The target is a tail protein from a viral metagenome, possibly a single domain of it.

Target sequence: MMIKGLGLSETKDYISEYDKGVEKTTWKIGVLDSDIFDLVGGNVLNRLSAMTEVVRFGLKGFANFKDNSGNEITFHTTNRIIGAVTYKIVADSIMKVIPPEIKYELANEIIKLSQLSEQEIKN

Starting binder sequence: SELEELLAGLPEAEQERIRQENVEAFQAMRKIAFEFMGPLSEEEQRQVDEALMADLSEYSQAVVREMLAQ

Structure prediction before any mutation:
Amino acid sequence: MMIKGLGLSETKDYISEYDKGVEKTTWKIGVLDSDIFDLVGGNVLNRLSAMTEVVRFGLKGFANFKDNSGNEITFHTTNRIIGAVTYKIVADSIMKVIPPEIKYELANEIIKLSQLSEQEIKN
Amino acid sequence: SELEELLAGLPEAEQERIRQENVEAFQAMRKIAFEFMGPLSEEEQRQVDEALMADLSEYSQAVVREMLAQ
Repeated sequence: MMIKGLGLSETKDYISEYDKGVEKTTWKIGVLDSDIFDLVGGNVLNRLSAMTEVVRFGLKGFANFKDNSGNEITFHTTNRIIGAVTYKIVADSIMKVIPPEIKYELANEIIKLSQLSEQEIKN
Repeated sequence: SELEELLAGLPEAEQERIRQENVEAFQAMRKIAFEFMGPLSEEEQRQVDEALMADLSEYSQAVVREMLAQ
């Protein structure tokens, strides 16, 4: 039986509007659970600062992401414990190499996806 | 910085291309941030611009500040 609230396991492939490469980087983005969504979106005065955290929790993978030498960058995560829950989040080494405009773009898309999923599930 | 020294060794056309890329990246960040934040006053827009600047390298900040001064 499929549980409707498991939108948290669903992902979407996304290609940046600003990607000018022949082989595009494909970003795999997912939905933030409501606890994380509330945490990153709850401080109106600091919503901009939350965009990095949105990517940290919502980016689930990528393909064709290369460093300046043309070598493929491998996606990996670390664990973050919040309350009783352990989240797999994007490693700092990955976060440091994502171009800032891409991070902002991904954060916005993750939020849009999360808002749509939340409304549809009515959690 | 080492990045600035490397860029200075490139043909002027390449330096201009790199400057333009930095401007476009900032404009993308700005567009996305304003969409995320909703309607902002002119003063709030300036505050957001400075916060976005903090996410840029020193080179990128210099390029963007020159653009904004125009």

All structures and binding outcomes here come from computation, not from measurement.

## Round 1

Q: Binder F36, on helix 2, rests against target R47, M51 and I111. What does F36D do?

A: Predicted affinity falls, and the model cannot place the binder reliably. A charged aspartate probably suits this largely nonpolar patch poorly. The starting design remains the running best.

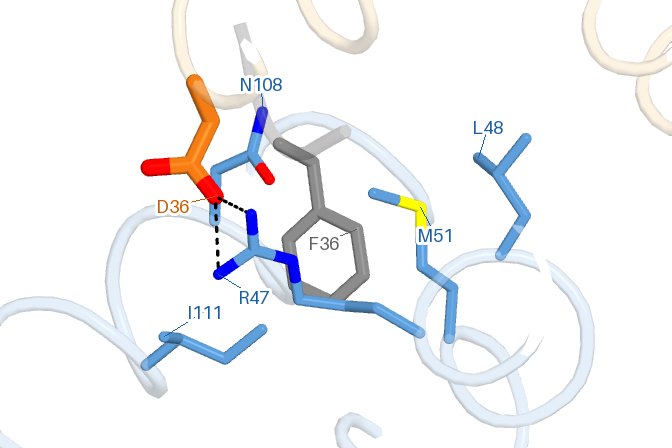
F36D beside target R47, M51 and I111, with the old side chain gray, the new one orange and target residues blue. Dashes in these pictures mark polar contacts in a single prediction; the text counts only contacts that most of the models share.

## Round 2

Q: Binder A28 touches target Y18, M29 touches target P100, E101 and Y104, and F36 touches target R47, M51 and I111. How does A28L+M29W+F36T fare?

A: The variant is a poorer predicted binder, with no dependable binding geometry. Crowding by tryptophan or loss of the phenyl ring could be responsible, but the effects cannot be separated.

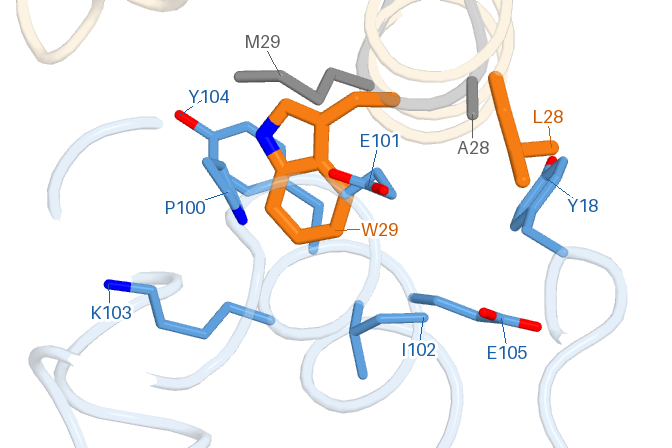
M29W and A28L laid onto the earlier design's pose, near target Y18, P100, E101 and Y104.

## Round 3

Q: Binder A33 lies against target Y104, to which binder D55 hydrogen-bonds from helix 3. What follows from A33V+D55E?

A: Predicted affinity rises sharply, making this the running best. V33 touches target L48 as well as Y104. E55 keeps the hydrogen bond, packs against target P100 and Y104, and forms a salt bridge with target K103. Both larger side chains may help by reaching farther.

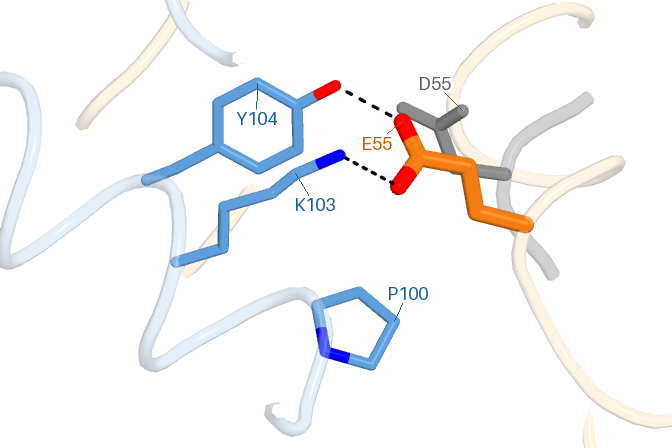
D55E with target P100, K103 and Y104.

## Round 4

Q: Binder M37 contacts target R47 and L48, with a backbone hydrogen bond to R47. What is the effect of M37L?

A: It is predicted to be beneficial and is carried forward. L37 keeps the hydrogen bond and contacts target V44 and R47, while binder L40 and Q47 gain contact with target V44 and L45, respectively. Compact leucine may let the helices settle together.

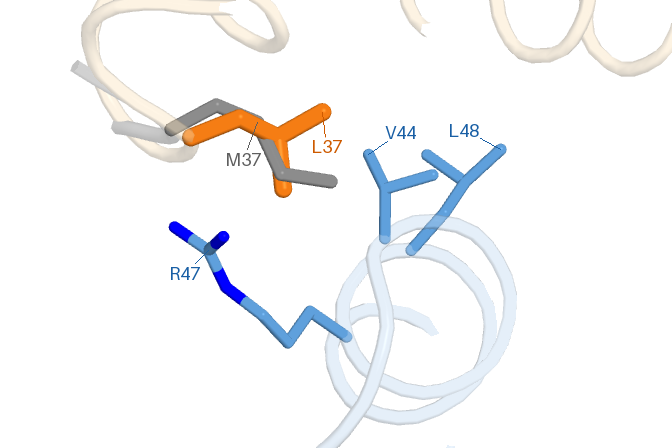
M37L with target V44, R47 and L48.

## Round 5

Q: Binder L37 now sits against target V44 and R47. What happens with L37F?

A: The substitution is predicted to destabilize the complex. F37 reaches target R47, L48 and M51, but neither it nor binder L40 holds target V44. The ring may be too bulky for the fit that leucine allows.

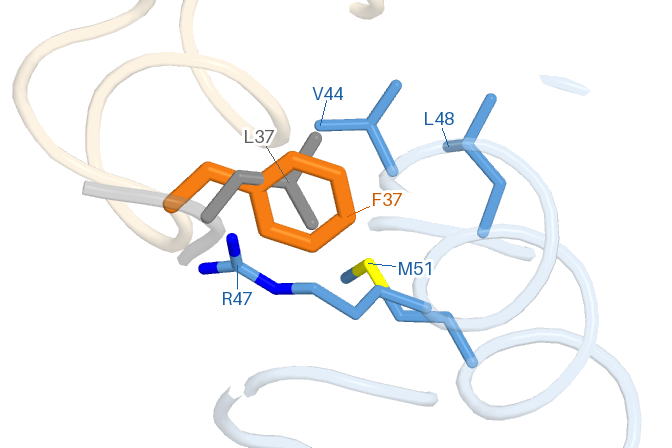
L37F with target V44, R47, L48 and M51.

## Round 6

Q: Binder A28 meets target Y18, and binder loop residue L40 meets target V44. How does A28W+L40V compare?

A: The pair is predicted to be neutral and is not kept. W28 spreads over target E17, Y18 and E105, while V40 only grazes target V44, and binder E24 loses its salt bridge to target K20. Gains and losses may cancel.

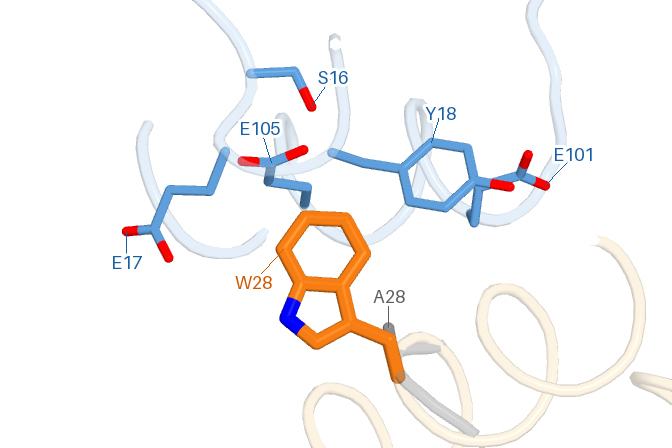
A28W with target E17, Y18 and E105.

## Round 7

Q: Binder V23, on helix 2, makes no lasting contact with the target. What does V23A do?

A: Predicted affinity falls. A23 also stays clear of the target, and the bridge from binder E24 to target K20 disappears. That bridge also vanishes in neutral round 6, so the contacts leave this result unexplained.

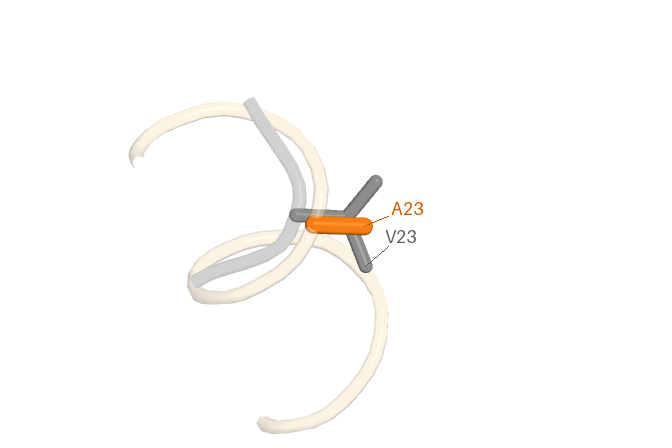
V23A, with no target residue near enough to draw.

## Round 8

Q: Binder E55 engages target P100, K103 and Y104. How does E55D fare?

A: It is predicted to be deleterious. D55 retains the salt bridge and hydrogen bond but no longer packs against target Y104. This reversal isolates one substitution from round 3 and suggests that glutamate's extra methylene supplies useful packing.

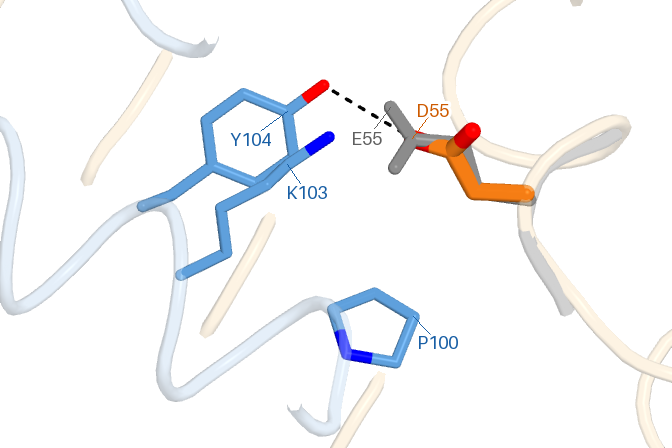
E55D with target P100, K103 and Y104.

## Round 9

Q: Binder L52, on helix 3, nestles against target L48 and Y104. What comes of L52M?

A: The result is a poorer predicted binder. M52 only brushes those two residues, so branched leucine probably fills this space better than flexible methionine.

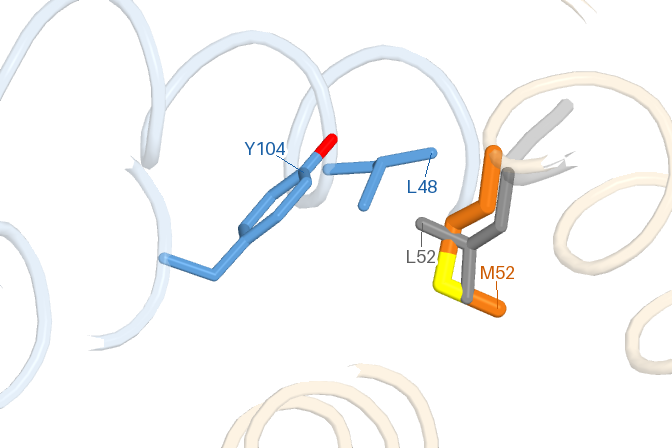
L52M with target L48 and Y104.

## Round 10

Q: Binder A25, on helix 2, touches target E101. What is the effect of A25F?

A: Predicted affinity falls. F25 adds contact with target Y18, but binder E24 and Q47 lose target K20 and L45, respectively. The ring may gain its contact by nudging the binder out of position elsewhere.

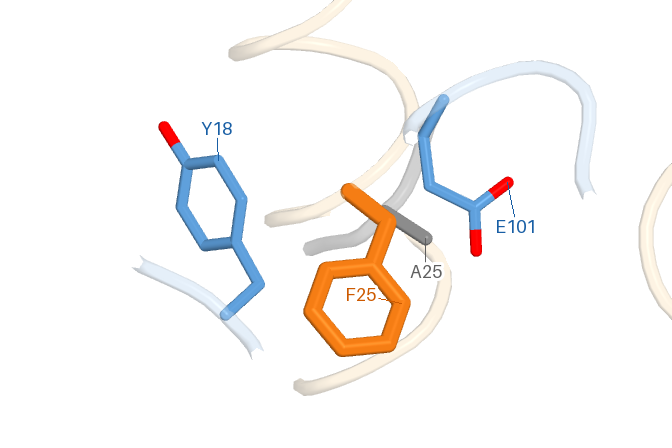
A25F with target Y18 and E101.

## Round 11

Q: Binder E44, early in helix 3, leans on target V44. What happens with E44M?

A: It is predicted to destabilize the complex severely. M44 still touches target V44 and binder F36 gains contacts, but binder Q47 and L52 lose target L45 and L48, respectively. The interface may shift, though the local contact does not explain so large an effect.

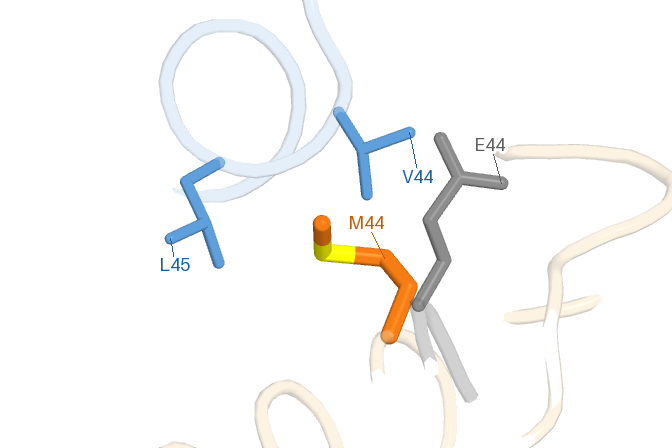
E44M with target V44 and L45.

## Round 12

Q: Binder F36 contacts target M51 and I111, binder V48 contacts target V44, and binder V63 has no regular partner. How does F36M+V48L+V63R fare?

A: This is a better predicted binder and becomes the running best. M36 meets target M51 and N108, binder L48 meets target L48, and R63 makes a backbone hydrogen bond with target N68. Binder Y59 also gains target V97. A broader interface may explain the gain, which cannot be assigned to one substitution.

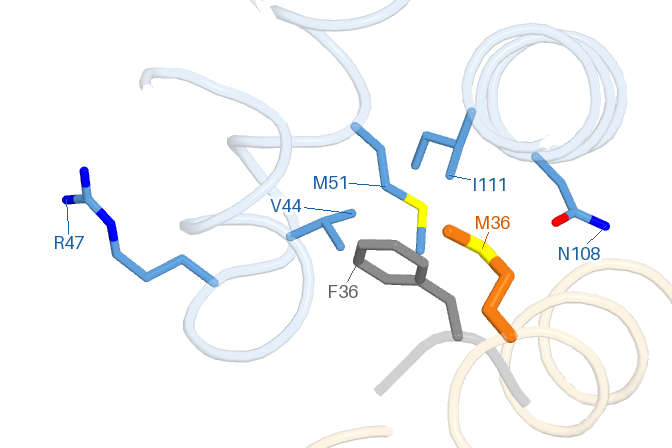
F36M with target M51, N108 and I111.

## Round 13

Q: Binder Y59 covers target V97 through P100. Binder E66 hydrogen-bonds to target N68 near the like-charged target D67, and binder M67 touches N68 too. What does Y59L+E66S+M67L do?

A: Predicted affinity is about unchanged, so the running best stands. L59 keeps only target P100, and S66 and L67 make no lasting contact. Relief of charge repulsion and added packing by binder V33 may offset these losses.

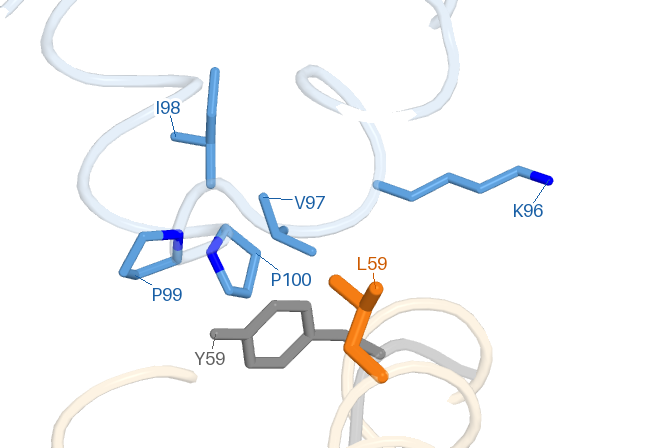
Y59L with target V97, I98, P99 and P100.

## Round 14

Q: With binder Y59 still lying across target V97 through P100, what follows from Y59R?

A: The substitution is predicted to be deleterious. R59 hydrogen-bonds to the backbone of target V97 and I98 but packs only against V97 and P100, and binder E66 loses its bond to target N68. This nonpolar stretch seems to prefer an uncharged partner.

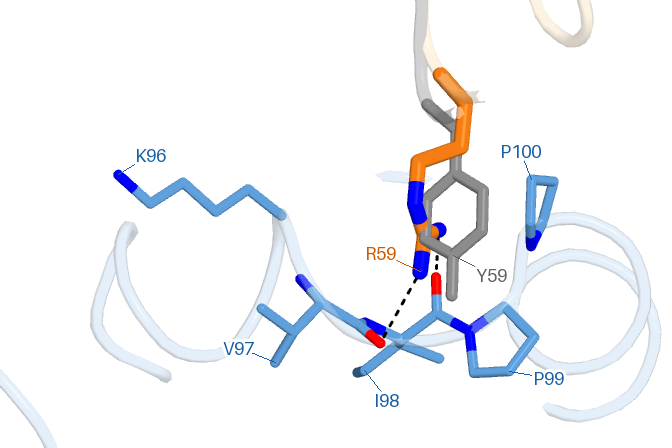
Y59R with target V97, I98, P99 and P100.

## Round 15

Q: Binder M29 contacts target P100, E101 and Y104, binder E35 skims target N108, and binder L52 contacts target Y104. How does M29E+E35A+L52E compare?

A: Predicted affinity falls steeply, and no trustworthy arrangement of the complex emerges. Burying two carboxylates around target Y104, one close to acidic E101, is a plausible cause, although no substitution is tested alone.

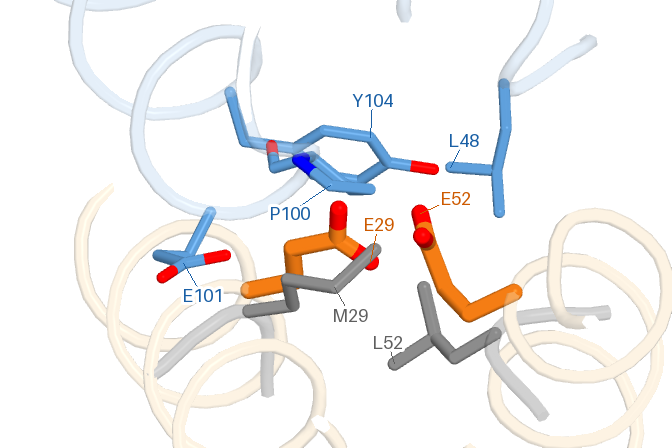
M29E and L52E laid onto the earlier design's pose, near target L48, P100, E101 and Y104.

## Round 16

Q: Binder L52 touches target Y104, and binder R63 has a backbone hydrogen bond with target N68. What comes of L52M+R63L?

A: The variant is a far poorer predicted binder. M52 touches target L48 and Y104, but L63 disengages and binder E55 loses its salt bridge to target K103. L52M is already unfavorable alone in round 9, and removing the arginine may add to the cost.

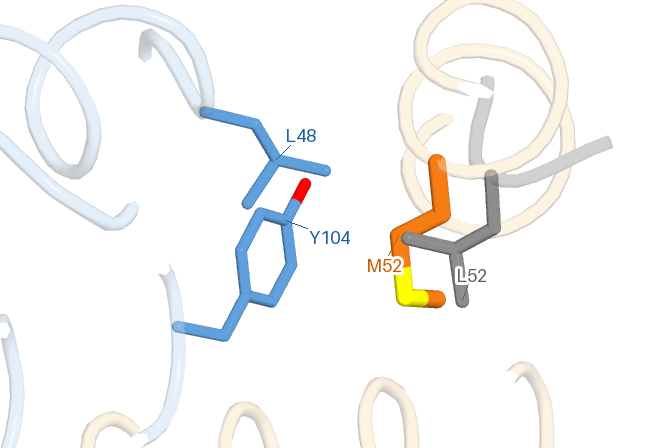
L52M with target L48 and Y104.

## Round 17

Q: Binder L48 packs against target L48, and the binder's terminal Q70 hydrogen-bonds to target S69. What does L48F+Q70D do?

A: The pair is predicted to be strongly deleterious, and the binder's placement becomes uncertain. Phenylalanine may overfill a snug site, though the new aspartate could also contribute.

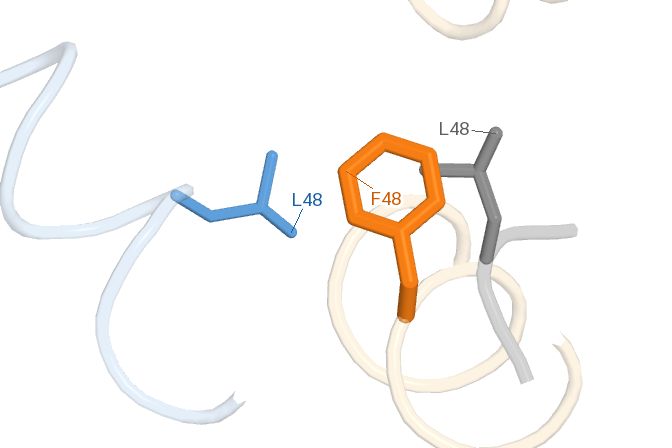
Binder L48F with target L48.

## Round 18

Q: Binder M67, late in helix 3, rests on target N68. What is the effect of M67R?

A: It is predicted to stabilize the complex and is kept. R67 scarcely reaches target N68, while binder V33 gains target L48 and M51, and binder L37 recovers its backbone hydrogen bond to target R47. The benefit may be indirect, as arginine's own contacts do not explain it.

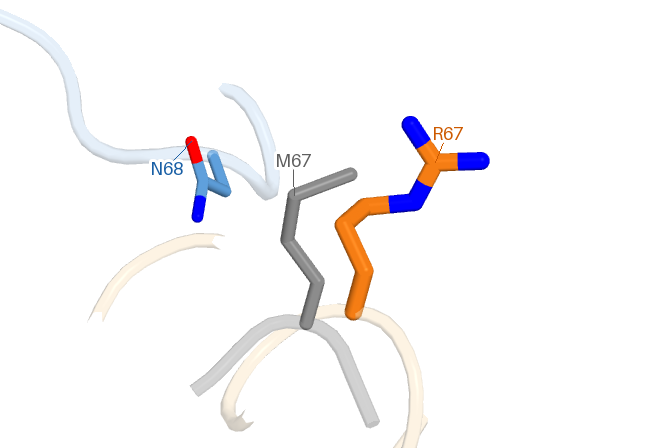
M67R with target N68.

## The resulting design

The overall best carries A33V+F36M+M37L+V48L+D55E+V63R+M67R and is a far better predicted binder than the start, with a confidently modelled interface.

Final binder sequence: SELEELLAGLPEAEQERIRQENVEAFQAMRKIVFEMLGPLSEEEQRQLDEALMAELSEYSQARVRERLAQ

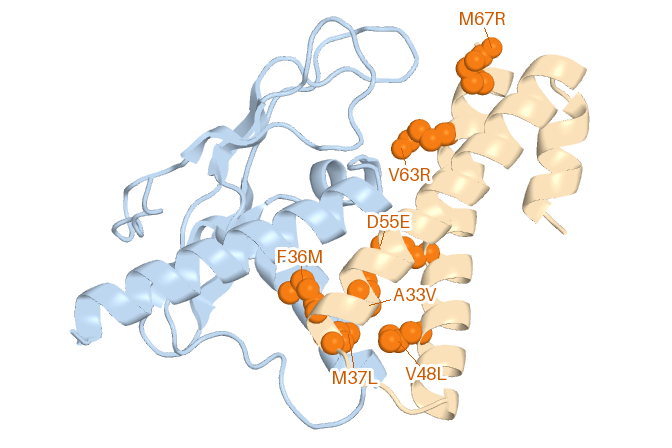
The final complex, with the target pale blue, the binder pale orange and side chains that differ from the start as orange spheres.

The predictions favor a core of medium-sized nonpolar side chains. Binder M29, I32, V33 and L52 surround target Y104, while binder M36, L37 and L48 cover the helical face bearing target V44, L48 and M51. Leucine is preferred to methionine at binder positions 37 and 52, and glutamate to aspartate at 55, where it pairs with target K103 and both packs against and hydrogen-bonds to target Y104.

Toward the edges, the predictions favor an uncharged residue such as tyrosine at binder position 59, arginine at 67 and perhaps 63 near target N68, and keeping binder V23 and E44. They disfavor phenylalanine at binder positions 25, 37 and possibly 48, and acidic side chains in the core, at 36 and probably at 29 or 52.